User: A tyrosine stands out among the valines and other strand residues of this site on pyridoxamine 5'-phosphate oxidase from Amycolatopsis. How does the starting nanobody meet it?

Target: MGGSRAESLSHGECLRLLGRAGVGRVVYTKHAMPAIDLVAYTMREGAVIIRSPGDSELPAAVRNAVVAFQADRLSADLADGWTVSVVGHATEISDRTEVTELAALPELSAPPPWATSGADRFLKITVKLASGTRMGDGR

Starting nanobody: QLQLVESGGGLVQAGGSLRLSCTASGSADFAGWFRQGPGKEREFVAVINRGGDSTYYVDSVKGRFTISRDNAKNTLYLQMNSLKSEDTAVYYCAAFVLSGNPGAYWGKGTRVTVSS

Co-folded model of the target and the binder:
């Protein structure tokens, strides 16, 4: 093994790697308490686009707030892969045309298996800072 | 739970400087400063990563404010220079924790008043 087993990632590498996964975690504050939600997501124009589960309180809790978001792709033994975290400003996407386009995207066309009932909503995280680590070969 | 305590606020004349500190009971993946002016929503000021080597600032404070951290002391700093009346706000320290007890954690704030 010639290279480093773990290395820090640049901002651009973080955003590219986020494009390779479809499930992540939003880290925020709800009712003055720390909270975390598992969400389906995709990257669009350098922003994190999140499909929020049906009756989730997430859209209301993070409207115009700064949140953190994390995704990863790790081997079962955790020796290979990557993890990426971002902090950014969250807004709800309410434009009807944009919502229709997002609902039709293959990576966002269906809710995750754990999602409950209700109409899904879409959030946009405009990334302010990204941080990440690649482990092993990171491929 | 992660606890955050801000200090260093006060009254200062326009053009002056203040240094805010935030002592944390543990580490976080991102840490930052936010502020809330009278009658306004809380707004982002600056954020720094765990390593301290990457930062991001709101445009209105670029070149005047510097965020930094001392990981040995679990302390976050905001050096505020060339203060303006529009910088008057309650300044909050925030920490974004992504493992263990994940969530966004907030201090109670420290008041900064910039007089002309």
């Amino acid at each position: 093994m010639g290279g480093s087993r773990a290395e820090s990632l640049s901002h651009g590498e973080c955003l590219r790697l986020l494009g390779r996964a479809g499930v992540g975690r939003v880290v925020y504050t709800k009712h003055a308490m720390p909270a975390i939600d598992l969400v389906a997501y995709t990257m669009r124009e350098g922003a994190v686009i999140i499909r929020s589960p049906g009756d989730s309180e997430l859209p209301a809790a993070v409207r115009n707030a700064v949140v953190a978001f994390q995704a990863d792709r790790l081997s079962a033994d955790l020796a290979d892969g990557w993890t990426v975290s971002v902090v950014g400003h969250a807004t709800e996407i309410s434009d009807r045309t944009e919502v229709t386009e997002l609902a039709a995207l293959p990576e966002l066309s269906a809710p995750p298996p754990w999602a409950t009932s209700g109409a899904d909503r879409f959030l946009k995280i405009t990334v302010k800072l990204a941080s990440g680590t690649r482990m092993g070969d990171g491929r | 739970q992660l606890q955050l305590v801000e200090s260093g606020g006060g009254l200062v004349q326009a053009g002056g400087s203040l240094r805010l500190s935030c002592t944390a009971s543990g580490s976080a993946d991102f840490a930052g400063w936010f502020r809330q002016g009278p009658g306004k929503e809380r707004e982002f000021v600056a954020v720094i990563n765990r390593g301290g080597d990457s930062t991001y600032y709101v445009d209105s404070v670029k070149g005047r404010f510097t965020i930094s951290r001392d990981n040995a002391k679990n302390t976050l700093y905001l050096q505020m220079n060339s203060l303006k009346s529009e910088d008057t706000a309650v300044y909050y320290c925030a920490a974004f924790v992504l493992s263990g007890n994940p969530g966004a954690y907030w201090g109670k704030g420290t008041r900064v008043t910039v007089s002309s």

Reply: That tyrosine, target Y28, forms a backbone-to-backbone hydrogen bond with binder A104, numbering each chain sequentially rather than by an antibody scheme. Nearby, binder W106 hydrogen-bonds to target T29. Much of the rest is nonpolar: binder F30 lies against target S85, V86, V87, L129 and S131, while binder F34, F44 and F96 gather around target V66. Every structure and outcome here is computed, so even the most believable effect on binding remains unmeasured.

User: The first round makes the substitutions T55->F and F96->W. What happens?

Reply: Binder T55 only grazes target L129, while F96 rests on target V66, V67, A68 and V87. The modelled interface improves, and both substitutions enter the working design. F55 still just grazes L129, and W96 lies on V66, V67 and A68. The broader indole may cover this nonpolar strand more fully, but neither change is tried alone, so neither can take the credit.

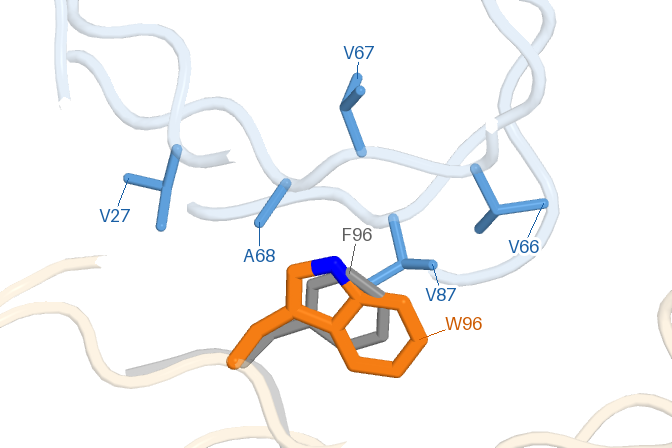
F96->W, with the old side chain in gray, the new one in orange, and target V27, V66, V67, A68 and V87 in blue. Only one of the repeated predictions is pictured each time, with dashes for its possible hydrogen bonds; only those that persist from model to model count as bonds in the text.

User: What about A104->Y?

Reply: Besides its backbone bond to target Y28, A104 sits against that residue and hydrogen-bonds through its backbone to target T29. The variant ranks far worse and is dropped. It has no reliable pose from which to read contacts, but a rigid aromatic ring plausibly cannot fit where the two backbones come so close.

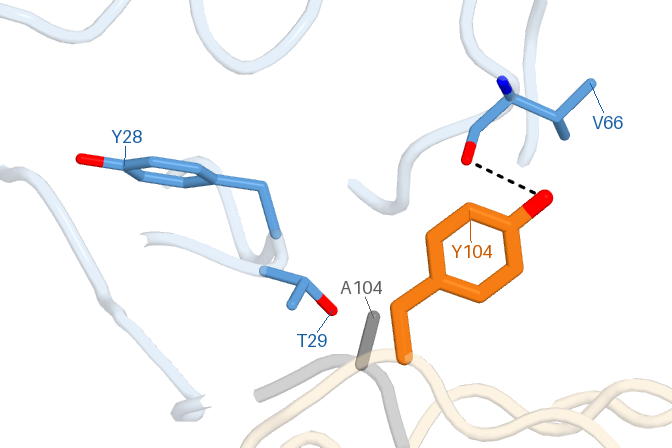
A104->Y beside target Y28, T29 and V66.

User: How does S54->M fare together with P102->Y?

Reply: In the working design, S54 just brushes target L129, and P102 leans on target I36. The modelled interaction gets much weaker, so neither is kept. M54 now rests on L129 and Y102 still meets I36, so the contacts do not explain the loss. Proline restricts the backbone, and removing it may loosen the loop, though methionine could also be responsible.

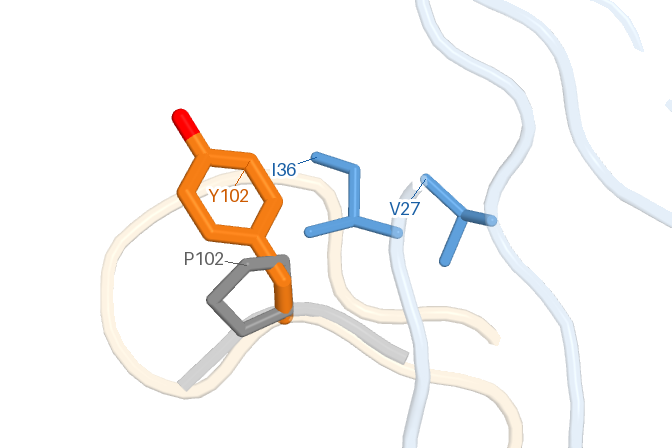
P102->Y with target V27 and I36.

User: And Y56->E with W96->Q?

Reply: Binder Y56 lies along target K128, and W96 covers target V66, V67 and A68. This pair is predicted to bind far worse and is set aside. No dependable pose emerges. Glutamate could in principle pair with the lysine, but trading two aromatic rings for polar chains probably sacrifices too much nonpolar contact.

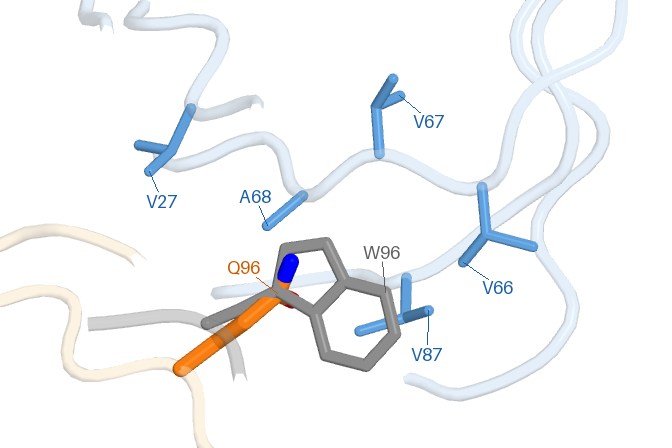
W96->Q facing target V27, V66, V67, A68 and V87.

User: What if two tyrosines become tryptophans, Y56->W and Y105->W?

Reply: Y56 contacts target K128, and Y105 sits against target P34. The modelled interface deteriorates sharply, and both tyrosines stay. The tryptophans keep those partners, and binder L98 gains target S85, but binder F30, F44 and W96 lose target S131, K128 and V67, respectively. One or both larger rings may nudge the nanobody out of its fit.

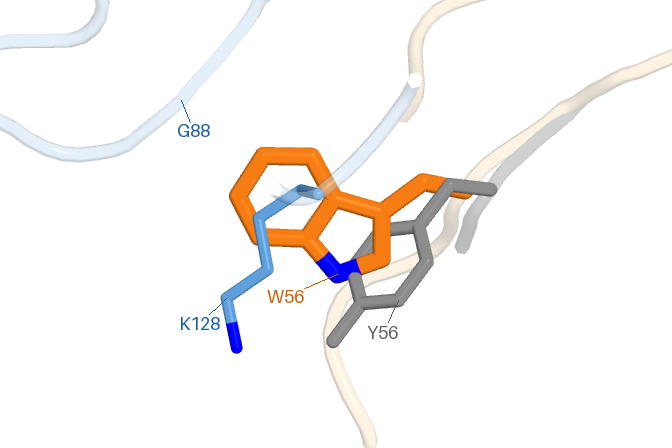
Y56->W near target G88 and K128.

User: What comes of L98->Y plus P102->T?

Reply: Binder L98 nestles against target V27 and Q70, and P102 against target I36. Together the substitutions are predicted to be very harmful, and they are discarded. The variant cannot be placed with confidence. Crowding by the tyrosine and a looser loop without proline are both possible causes.

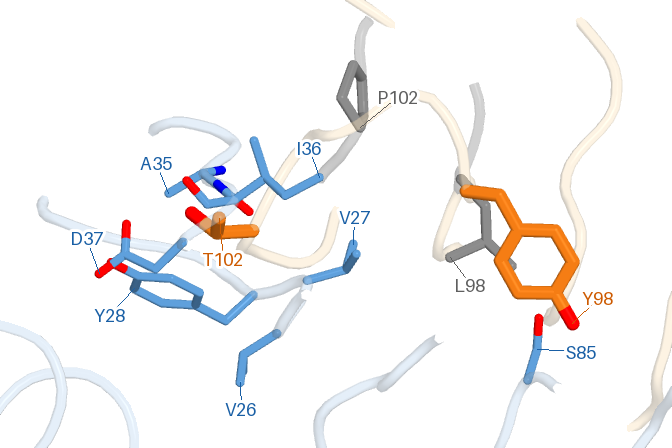
L98->Y and P102->T laid onto the working design's pose, near target residues including V27, Y28, I36 and S85.

User: And L98->Y alone?

Reply: This replaces the leucine on target V27 and Q70 while leaving the proline in place. It also ranks far worse, so L98 remains. Again the pose is uncertain, but the tyrosine is enough by itself to cause a large predicted loss. The spot seems to suit a compact aliphatic side chain better than a long ring with a hydroxyl.

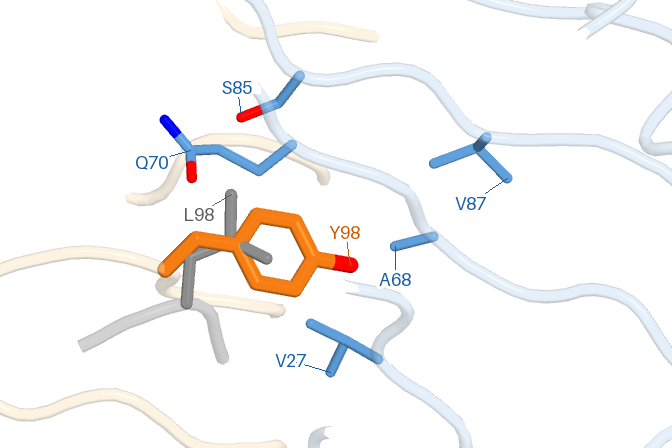
L98->Y among target V27, A68, Q70, S85 and V87.

User: What does P102->G do?

Reply: It removes the ring that rests on target I36. The modelled interaction gets weaker, and proline is retained. G102 only skims target P34, A35 and I36, although binder W96 picks up target V27. Glycine likely costs both a small nonpolar contact and some stiffness in the loop.

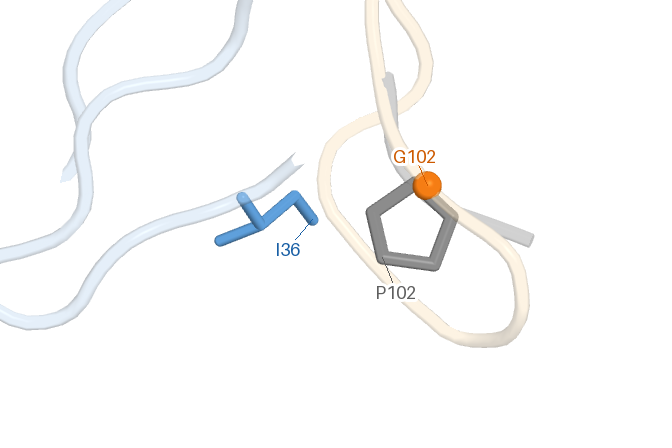
P102->G next to target I36.

User: How about V47->L?

Reply: Binder V47 touches target L129 in the working design. The substitution is predicted to be harmless, ranking about the same, and is not carried forward. L47 reaches target V66, V87 and K128 as well as L129, and binder Y56 gains L129, but binder F44 loses V66 and K128. Leucine appears mostly to take over surface that its neighbor already covers.

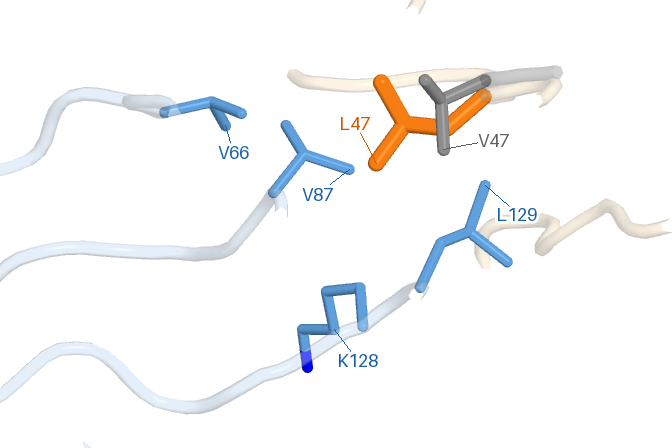
V47->L with target V66, V87, K128 and L129.

User: What happens in the round with W96->L and A104->N?

Reply: W96 spans target V66 to A68, and A104 bonds to target Y28 and T29. The variant is predicted to bind much worse, leaving the working design unchanged. There is no trustworthy pose. Leucine may cover too little of the strand, or asparagine's short amide may sit awkwardly, and this round cannot separate the two.

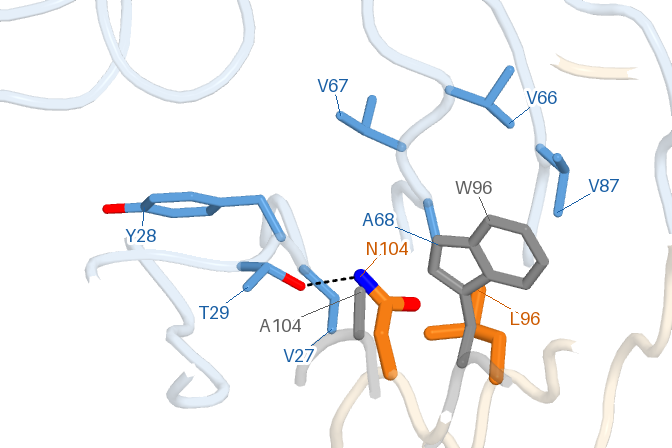
W96->L and A104->N with target V27, Y28, T29, V66, V67, A68 and V87.

User: And A104->W?

Reply: The alanine lies close against target Y28, its backbone bonded to Y28 and T29. With tryptophan the modelled interface deteriorates badly, and the change is rejected. No contacts can be assigned reliably. As with tyrosine, a bulky ring probably keeps the backbones from pairing.

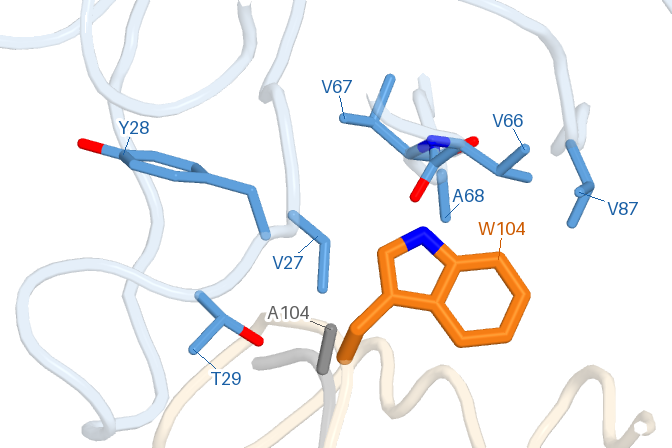
A104->W laid onto the working design's pose, near target residues including Y28, T29 and V66.

User: How do W96->Y and P102->Y fare?

Reply: W96 sits on target V66, V67 and A68, and P102 on target I36. The pair ranks far worse and is left behind, with no settled pose. Every variant lacking this proline has lost ground, which suggests the loop depends on it, but the smaller ring at 96 may contribute too.

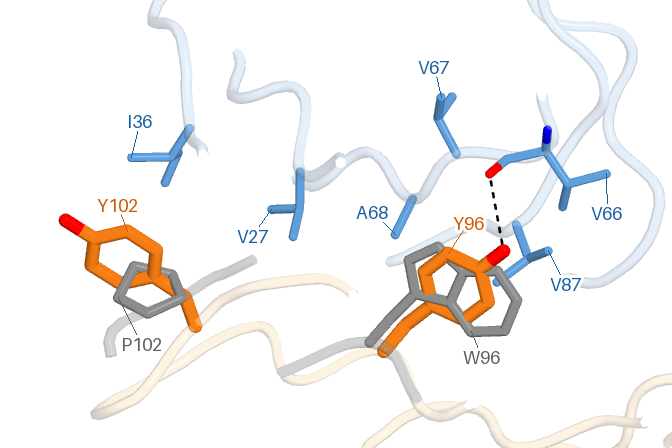
W96->Y and P102->Y with target V27, I36, V66, V67, A68 and V87.

User: What about G103->M with A104->Y?

Reply: Binder G103 passes lightly over target V27, Y28, P34 and A35, next to the bonds from A104 to Y28 and T29. Predicted binding is much worse, and neither is adopted. The pose is unresolved. Since A104->Y causes a large loss alone, little can be inferred about the methionine.

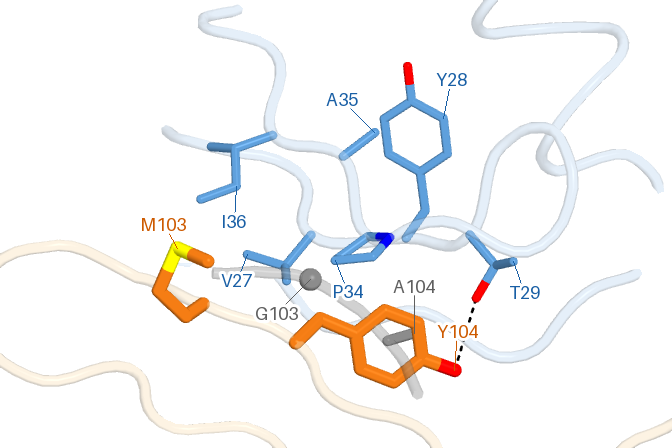
G103->M and A104->Y near target V27, Y28, T29, P34, A35 and I36.

User: And V47->A with S54->V?

Reply: Both binder residues face target L129, with V47 resting on it and S54 hardly reaching it. The combination is predicted to be strongly harmful and is not kept. No convincing pose is available. Alanine may leave a gap in the nonpolar surface, or the branched valine may strain the loop at 54.

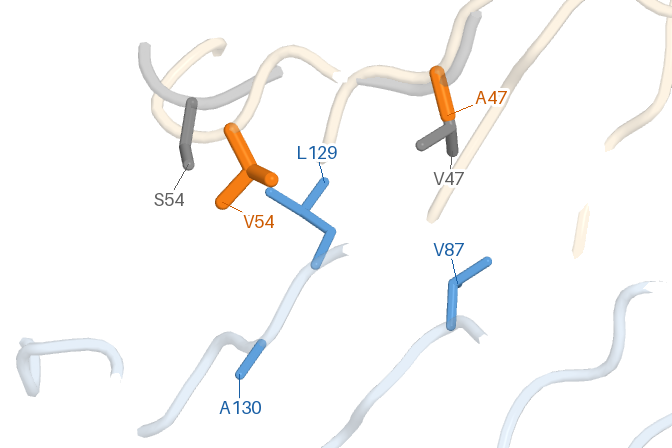
V47->A and S54->V laid onto the working design's pose, beside target V87, L129 and A130.

User: What does I48->W do?

Reply: Binder I48 makes only glancing contact with target L129. The variant ranks much worse, so isoleucine stays. Without a reliable pose, contacts offer no explanation. The isoleucine may support the nanobody's own fold, where tryptophan would be hard to accommodate.

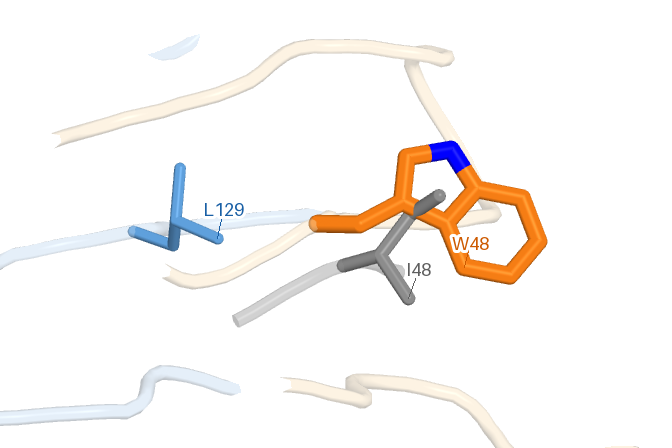
I48->W near target L129.

User: How about A104->Q?

Reply: A104 touches target Y28 and bonds to Y28 and T29 using only its backbone. The modelled interaction gets stronger, and Q104 joins the working design. It keeps the backbone pairing and contact with Y28, hydrogen-bonds to T29, and adds a hydrogen bond to the backbone of target V66. Binder W106 loses its close packing against T29. Slender, flexible glutamine probably threads into a space that excludes rings, bringing its amide to a polar backbone group.

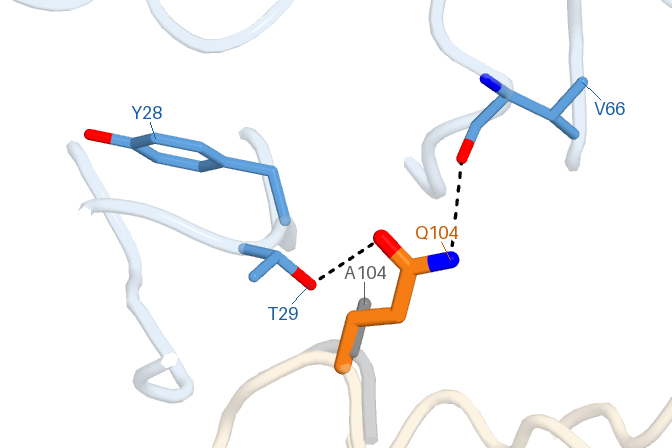
A104->Q with target Y28, T29 and V66.

User: Which design ranks best overall?

Reply: The one carrying T55->F, F96->W and A104->Q. It ranks far better than the start, and its interface is predicted with confidence.

Its sequence: QLQLVESGGGLVQAGGSLRLSCTASGSADFAGWFRQGPGKEREFVAVINRGGDSFYYVDSVKGRFTISRDNAKNTLYLQMNSLKSEDTAVYYCAAWVLSGNPGQYWGKGTRVTVSS

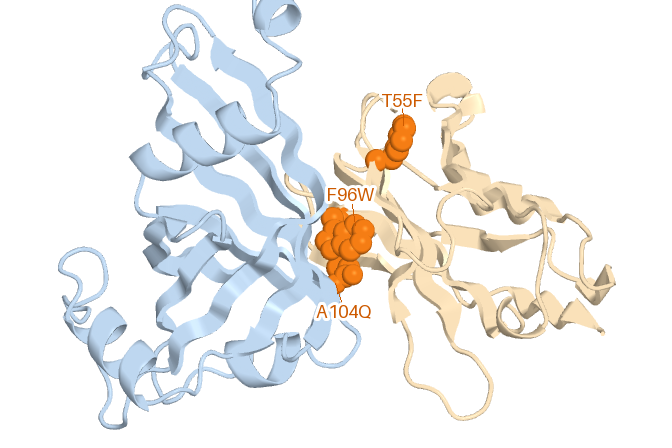
The whole final complex, with the target in pale blue, the binder in pale orange and the side chains that differ from the start as orange spheres.

User: What does this target want from a binder?

Reply: The predictions favor close-fitting nonpolar cover for its strands. Aromatic binder residues supply much of it: F30 around target V87 and L129, F34 and F44 on V66, Y56 on K128, Y105 on P34, and W96, which in the final model reaches V27 and V87 as well as V66 to A68. Smaller side chains fill in, with valine or leucine at binder 47 against target L129, leucine at 98 against V27 and Q70, and proline at 102 against I36.

They also favor a polar anchor: the backbone of binder 104 paired with target Y28, a glutamine there reaching the backbone of target V66, and binder W106 bonded to target T29. They disfavor the aromatic rings tried at binder 48, 98 and 104, and the loss of proline at 102. Shrinking 47 or 96, or enlarging 56 and 105, also looks unfavorable, though that evidence comes only from paired substitutions.